# Fitting a minibinder to an ECA1-like protein

The surface covered by the binder had two main parts. One was the target's N-terminal helix, lined with leucine, valine and phenylalanine. The other was a neighboring patch of mostly nonpolar side chains and exposed backbone that ran out toward a proline-containing tail. The target was an ECA1-like gametogenesis related family protein from Brassicaceae, and the binder was a helical minibinder of 90 residues.

Target sequence: MKMQQTKVMFFLLALISTLMFQPSEARNTNLCETTAIEKEPGCFDALRLAAGDADFRWLNRDCCRAVRTLNDTCLLLIYPGRAYPIRIFKSICIGKFPPLRH

Starting binder sequence: SLEEIKRIIKDIILAMFALLDLKYDEEKAEVFDKVVDLFDRLKKAGSPEELLEILDDAEKLFKEYGDPKYEETFLEAVDAAREMVREEMQ

Predicted structure:
């Protein structure tokens, strides 16, 4: 019962950590610099809805532009005690706002 | 509970975005639409059977587009979620 839930949470945390860092480098956890996101009105709230509710409606181009400027390997602290690899949000932003084809 | 399991499945599917092995931005847009559909189905799901179908489709999507390096770990998370759903069916 609760053992399966704990096992899933452990695998997700291990997976997220592996994506972000080499194991030895994970000890120097690199949180994203958030100035660009903080400057965009509503961007942090949109990212919280994306992570919390899988609700991507509020992510706009300006917010996604700010997300694009962030280091590719950082963790974005969305909620207290919960950080997400920025690659999740970069991938969502590219999917929602694909570059124009030439 | 069913709602707690849905939150866990949401995090599993959300992690998929970080684990994709896509060469072109066009593939990311196509996969984005498929993942959005999975989330919509998840939000509307009212039964354990629907959750199992969503997990099956997430596994299929990951096998097609996911980074093979992480396939085993992703599928282990999916299998653990399946066991949680099956326990709820009792």
């Amino acid at each position: 019962m609760k053992m399966q839930q704990t096992k899933v949470m452990f695998f997700l945390l291990a997976l997220i950590s592996t994506l972000m860092f080499q194991p030895s480098e994970a000890r120097n956890t690199n949180l994203c610099e958030t100035t660009a996101i903080e400057k965009e009105p509503g961007c942090f709230d949109a990212l919280r809805l994306a992570a919390g509710d899988a609700d991507f409606r509020w992510l706009n181009r300006d917010c996604c532009r700010a997300v694009r400027t962030l280091n590719d390997t950082c963790l974005l602290l969305i909620y207290p005690g919960r950080a997400y690899p920025i690659r999740i949000f970069k991938s969502i932003c590219i999917g929602k706002f694909p570059p124009l084809r030439h | 509970s069913l709602e707690e399991i849905k939150r866990i499945i949401k995090d599993i599917i959300l992690a998929m975005f970080a684990l994709l092995d896509l060469k072109y931005d066009e593939e990311k847009a196509e996969v984005f639409d498929k993942v959005v559909d999975l989330f919509d189905r998840l939000k509307k799901a009212g039964s354990p059977e629907e959750l199992l179908e969503i997990l099956d489709d997430a596994e299929k999507l990951f096998k097609e587009y996911g980074d093979p390096k992480y396939e085993e770990t992703f599928l282990e998370a999916v299998d653990a979620a399946r066991e949680m759903v099956r326990e709820e069916m009792q």

Binder helix 1 spanned both parts, helix 2 covered the patch and tail, and helix 4 followed the target's N-terminal helix. All complexes here were modeled, so both the structures and the binding outcomes are predictions rather than measurements. Each round edited the baseline, meaning the best design up to that point. Residues belong to the binder unless identified as the target's.

## The middle of helix 1 and the face of helix 2

Round 1 combined L14H and V36F. L14 had rested against target A51 and I88, and V36 against target F56. The pair was predicted to be severely damaging, and the baseline stood. No reliable bound arrangement emerged, leaving no new contacts to inspect. A polar histidine among nonpolar neighbors or an oversized phenylalanine could each have been responsible.

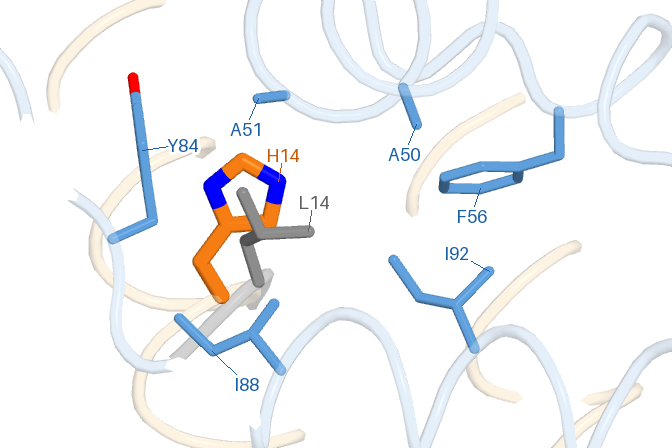
L14H beside target A51, F56 and I88, with the old side chain gray, the new one orange and target residues blue. The close-ups each come from a single predicted structure, whose polar contacts are dashed; the description keeps to bonds found in a majority of the models.

In round 2, D11E lengthened an aspartate that had only grazed target L12, A51 and Y84, while A29R replaced an alanine lying against target P98. Predicted affinity rose, and both edits entered the baseline. E11 formed a salt bridge with target R82 and both hydrogen-bonded to and leaned on target Y84, whereas R29 made only glancing contacts. The glutamate's extra reach was the likelier explanation, although the edits were not separated.

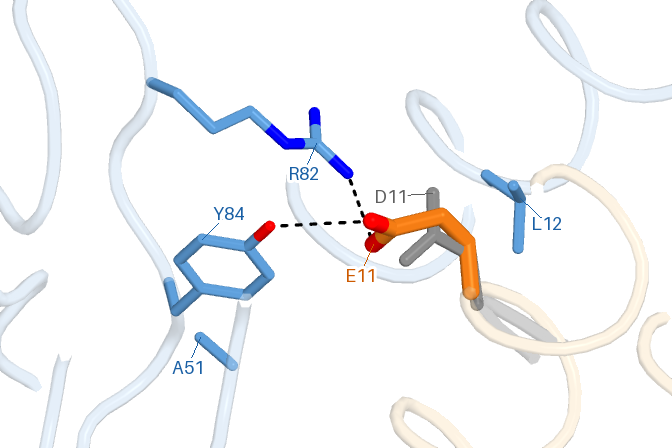
D11E with target L12, A51, R82 and Y84.

## Along the target's N-terminal helix

Round 3 made E76D, shortening a glutamate that had lain against target F11. The edit was predicted to be tolerated, with no real change, and was not kept. D76 had no lasting contact with the target, which suggested that the glutamate's contact had contributed little.

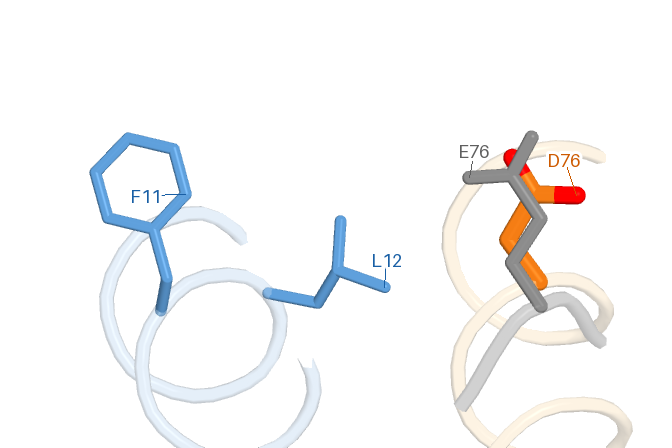
E76D near target F11 and L12.

Round 4 paired I12Y with E87N. I12 had sat against target V8 and L12, and E87 had just brushed target Q4. By the model, this variant was less likely to bind, so it was dropped. Y12 retained only target L12, N87 made no stable contact, and K43 lost its hydrogen bonds to the target backbone. The bulky tyrosine may have shifted the binder, but its share of the loss was unresolved.

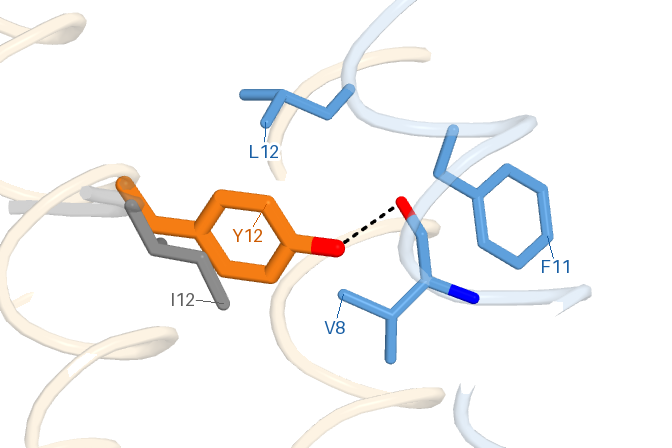
I12Y with target V8, F11 and L12.

## The central patch and the outer edges

Round 5 tested L14Y alone, at a leucine nestled among target A51, Y84 and I88. Predicted affinity fell steeply, and L14 stayed. As in round 1, the binder could not be placed with confidence. The site probably suited a compact aliphatic side chain and had little room for a rigid ring bearing a polar group.

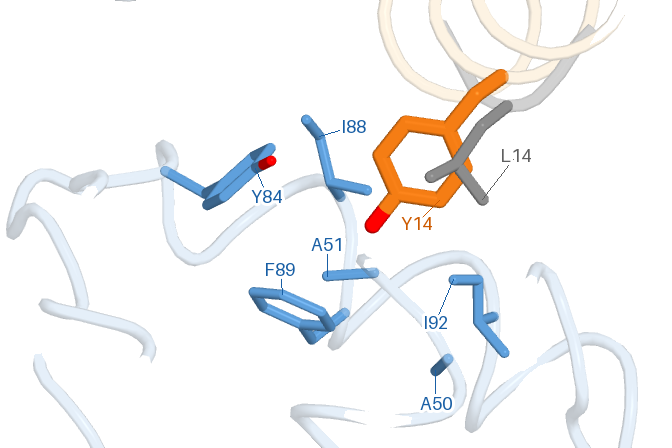
L14Y among target A51, Y84, I88 and their neighbors.

Round 6 introduced D25P and E76R. D25 had touched target P99 and formed a salt bridge with target R101, while E76 had met target F11. The combination was computed to be favorable and was carried forward. P25 lay against target R101 without the salt bridge, R76 kept the contact with target F11, and Y70 gained target L15. Proline may have steadied the start of helix 2, or arginine may have covered the aromatic ring better; neither was tested alone.

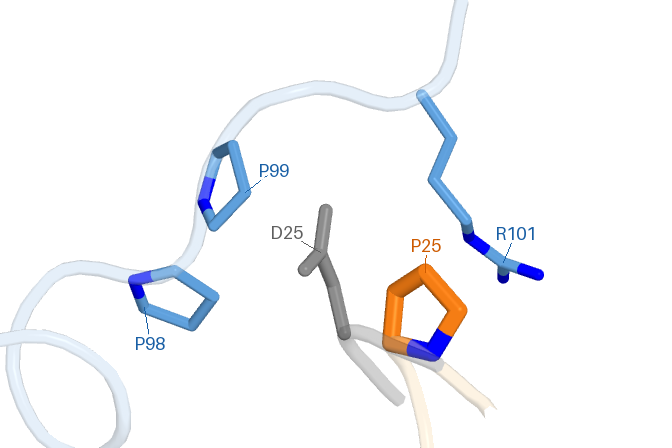
D25P beside target P98, P99 and R101.

## Helix 1 and its flanking contacts

In round 7, E11M replaced the glutamate that had bonded to target R82 and Y84. This was expected to hurt badly, and the baseline was unchanged. M11 settled against target M9 and L12 instead, and K10 lost its hydrogen bond to the backbone of target A51. The new nonpolar contacts apparently could not substitute for the carboxylate's polar ones.

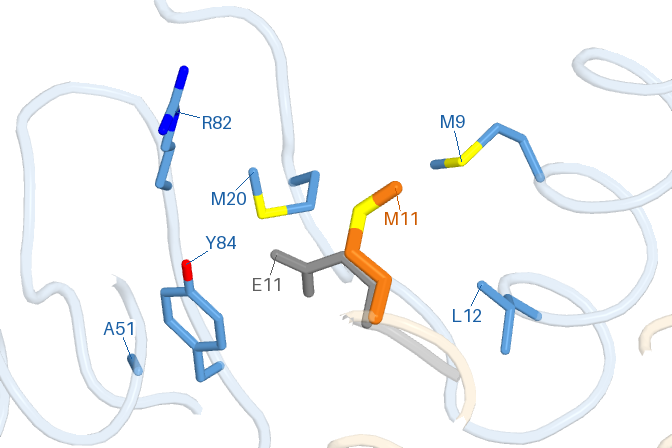
E11M with target M9, L12, R82 and Y84.

Round 8 shrank two side chains through F17I and M84A. F17 had contacted target F56, I88, S91 and I92, with a backbone hydrogen bond to that serine; M84 had covered target M1, Q4 and Q5. The pair was computed to be strongly unfavorable and was discarded. I17 reached only target S91 and I92, and A84 scarcely met target Q4. Thinner packing at either site could have contributed.

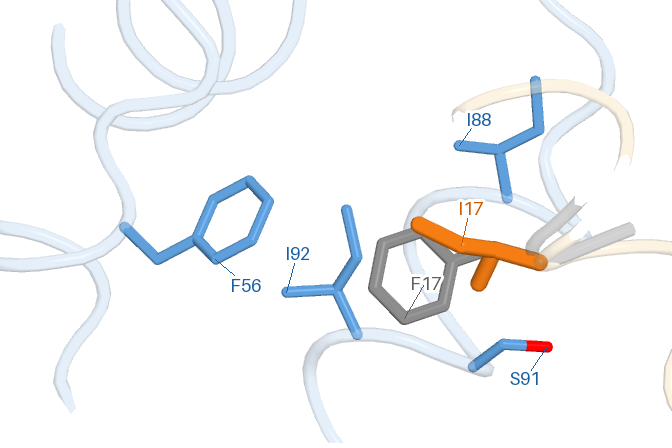
F17I facing target F56, I88, S91 and I92.

Round 9 combined R29A and T73N. In this baseline, R29 had hydrogen-bonded to the backbone of target K96 and touched target P98, and T73 had rested on target F11 and L15. Predicted affinity fell, and neither edit was kept. A29 still touched the proline but lacked the hydrogen bond, while N73 only skimmed target L15. The missing bond and a polar amide facing a greasy surface were both plausible causes.

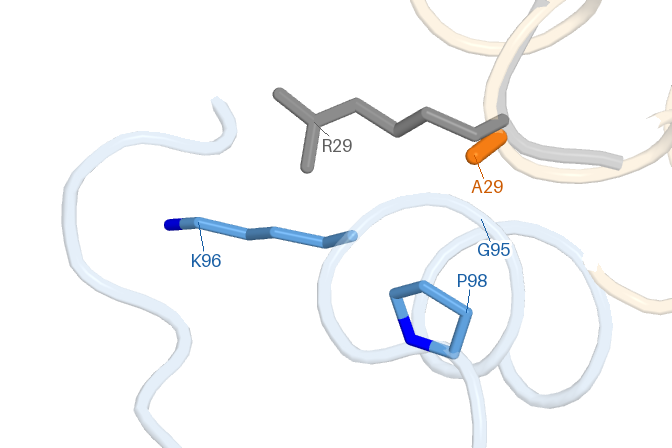
R29A near target G95, K96 and P98.

Round 10 made E11T, again replacing the partner of target R82 and Y84. The model rated this variant far less likely to bind, so E11 remained. T11 touched only target L12, and K10 and R29 each lost a hydrogen bond to the target backbone. Taken with the aspartate and methionine variants, this suggested that the position needed length and negative charge together.

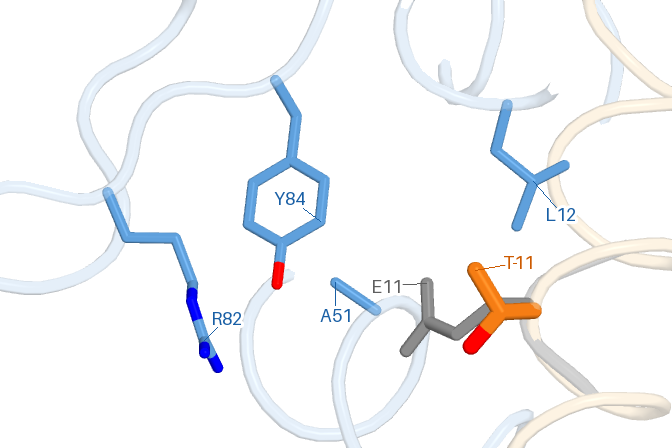
E11T with target L12, A51, R82 and Y84.

## Helix 2 and the rim of the interface

Round 11 joined K43N to T73V. K43 had lain against target A54 and hydrogen-bonded to the backbone of target D53 and A54; T73 had contacted target F11 and L15. Together the edits were predicted to be very damaging, and they were set aside. The modeled complex was too uncertain to supply contacts. Asparagine might have fallen short of the backbone, or valine might have missed threonine's hydroxyl, but both ideas were conjecture.

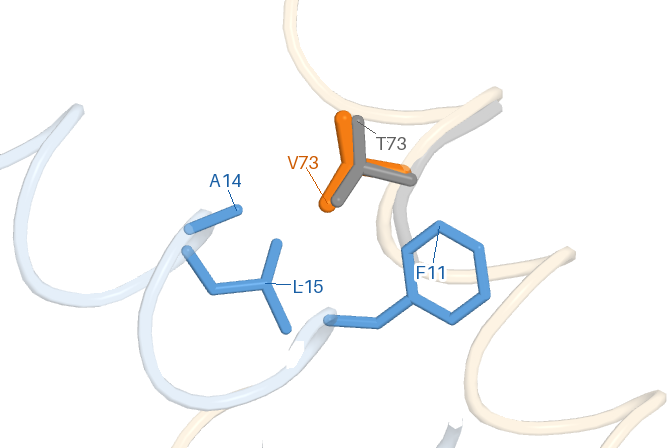
T73V beside target F11, A14 and L15.

In round 12, K28Y replaced a lysine that had leaned on target I94. The edit was predicted to be advantageous and joined the baseline. Y28 covered both target S91 and I94, and L14 gained target F56, although a few contacts elsewhere disappeared. A broad ring probably fitted this helical surface better than a flexible, charged chain.

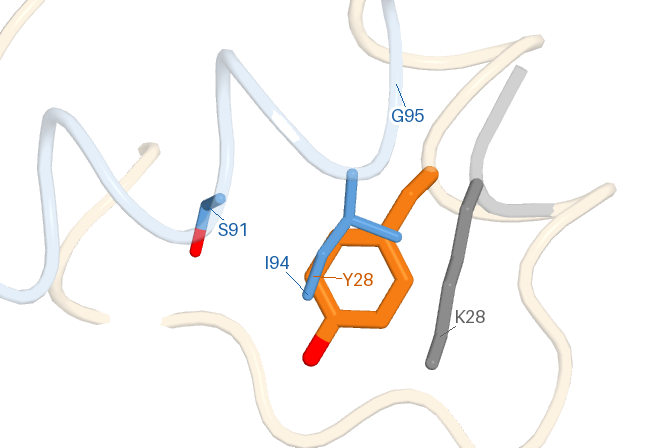
K28Y with target S91, I94 and G95.

Round 13 brought L19H and F32V. L19 had met target L15 and L19, while F32 had spanned target F56, I92, G95 and K96. The pair was expected to hurt and was not retained. H19 touched target L19 and hydrogen-bonded to its backbone but lost target L15. V32 kept only target I92 and G95, and R29 lost its backbone hydrogen bonds. Reduced nonpolar coverage seemed to outweigh the new bond, with neither edit isolated.

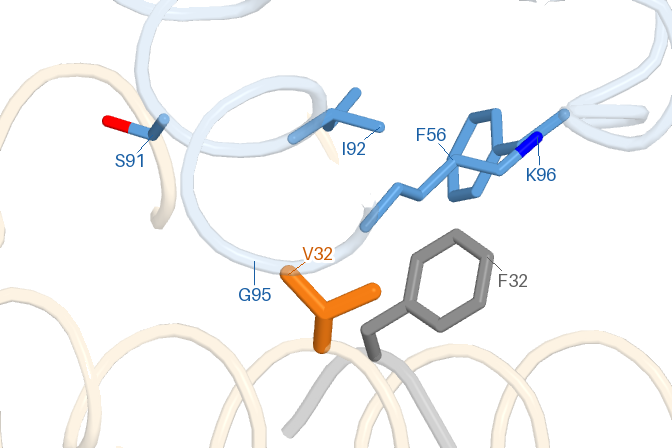
F32V facing target F56, I92, G95 and K96.

Round 14 made Y28R, exchanging the ring that had covered target S91 and I94. Modeled affinity declined, and the tyrosine stayed. Like the earlier lysine, R28 touched only target I94, and the contact between L14 and target F56 vanished. K43 regained hydrogen bonds to the target backbone, but these apparently did not make up for the ring's packing.

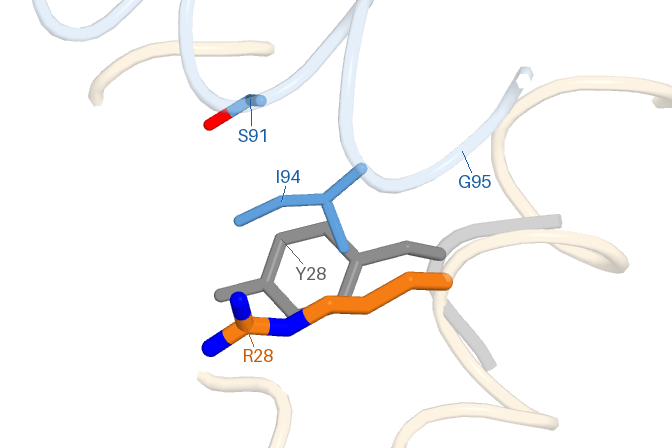
Y28R with target S91, I94 and G95.

## The end of helix 1 and the adjoining loop

Round 15 tested L20N in the loop, where leucine had made only faint contact with target S91. The edit was computed to be unfavorable and was left out. N20 met that serine just as faintly, so the contacts did not explain the result. The leucine may have supported the binder's own fold.

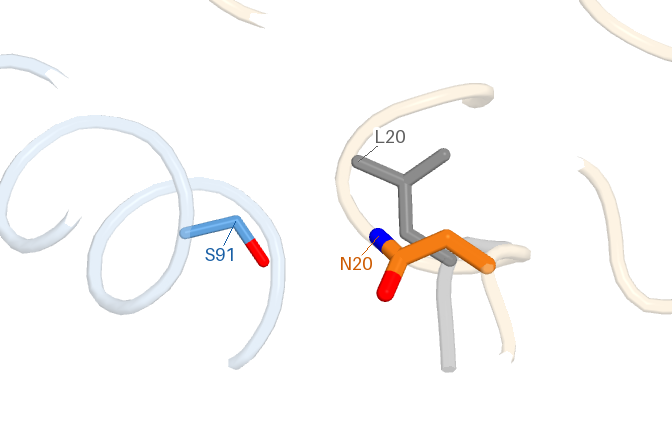
L20N near target S91.

Round 16 combined F17I with R76E. F17 had fitted against target F56, I88, S91 and I92, and R76 against target F11. Binding became less likely by the model, and the baseline held. I17 kept only target I88 and I92 and lost the backbone hydrogen bond, while E76 had no persistent partner. Both variants carrying F17I had lost its contact with target F56, hinting that the ring mattered, though each included a second edit.

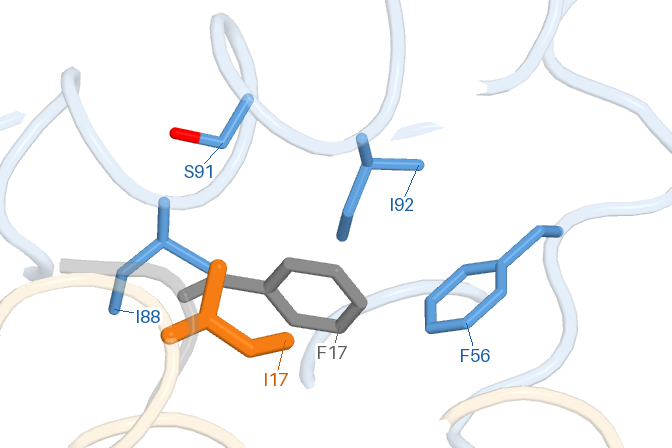
F17I among target F56, I88, S91 and I92.

## The target's N-terminus and first helix

Round 17 made E4H and E87V. E4 had hardly reached target Q5, whereas E87 had touched target M1 and hydrogen-bonded to its backbone. Predicted affinity was essentially unchanged, and the edits were not adopted. H4 lay against target Q5 and hydrogen-bonded to it, while V87 nearly lost target M1. The gain and loss may have canceled, or both peripheral sites may have mattered little.

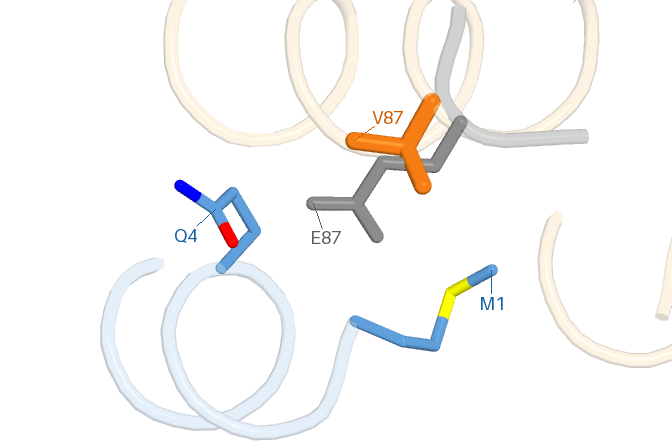
E87V beside target M1 and Q4.

In round 18, A15V enlarged an alanine that had lightly brushed target L12 and I88. It was predicted to be tolerated without clear benefit, so A15 remained. V15 pressed against target L12 and some contacts appeared elsewhere, but L14 lost target Y84. There seemed to be room for valine, yet little to gain from it.

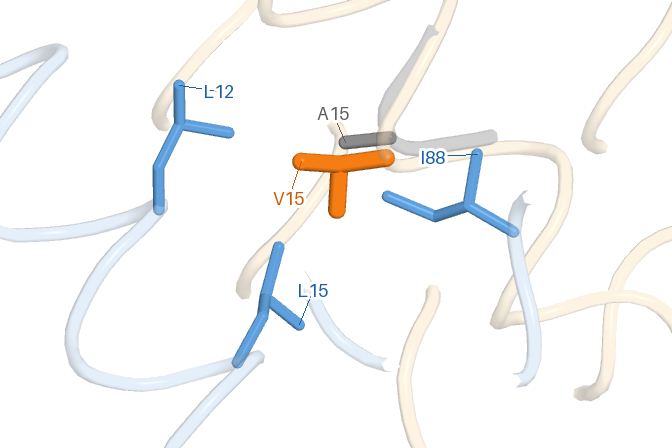
A15V with target L12, L15 and I88.

## The whole interface

The best design was the baseline set in round 12, carrying D11E, D25P, K28Y, A29R and E76R. It was far more likely to bind than the starting design, by the model, and its interface was predicted with confidence.

Final binder sequence: SLEEIKRIIKEIILAMFALLDLKYPEEYREVFDKVVDLFDRLKKAGSPEELLEILDDAEKLFKEYGDPKYEETFLRAVDAAREMVREEMQ

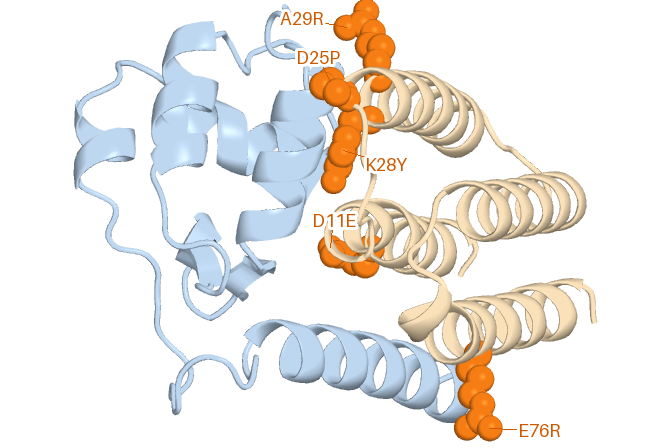
The whole final complex, with the target pale blue, the binder pale orange and side chains that differ from the start as orange spheres.

On helix 1, the predictions favored a closely fitted nonpolar center: isoleucine at 12 against target V8 and L12, leucine at 14 among target A51, F56, Y84 and I88, and phenylalanine at 17 across target F56, I88 and I92. Beside it they favored glutamate at 11. Its hydrogen bond to target Y84 persisted in the final complex, although the salt bridge to target R82 appeared only in earlier baselines.

On helix 2, they favored aromatic rings at 28 and 32, covering target S91 through K96, and arginine at 29 reaching the target backbone. L19, T73 and R76 lined the target's N-terminal helix, and P25 and K43 also belonged to the preferred set. The evidence was firmest at positions 11, 14, 20 and 28, where single edits changed the predicted outcome; the other preferences rested on paired edits.

The predictions argued against a short or uncharged side chain at 11, a polar ring at 14, a flexible cation at 28 and asparagine in place of L20. More tentatively, they disfavored shrinking F17 or F32 and placing histidine at 19 or asparagine at 73. Positions 4, 15 and 87 appeared to allow more freedom.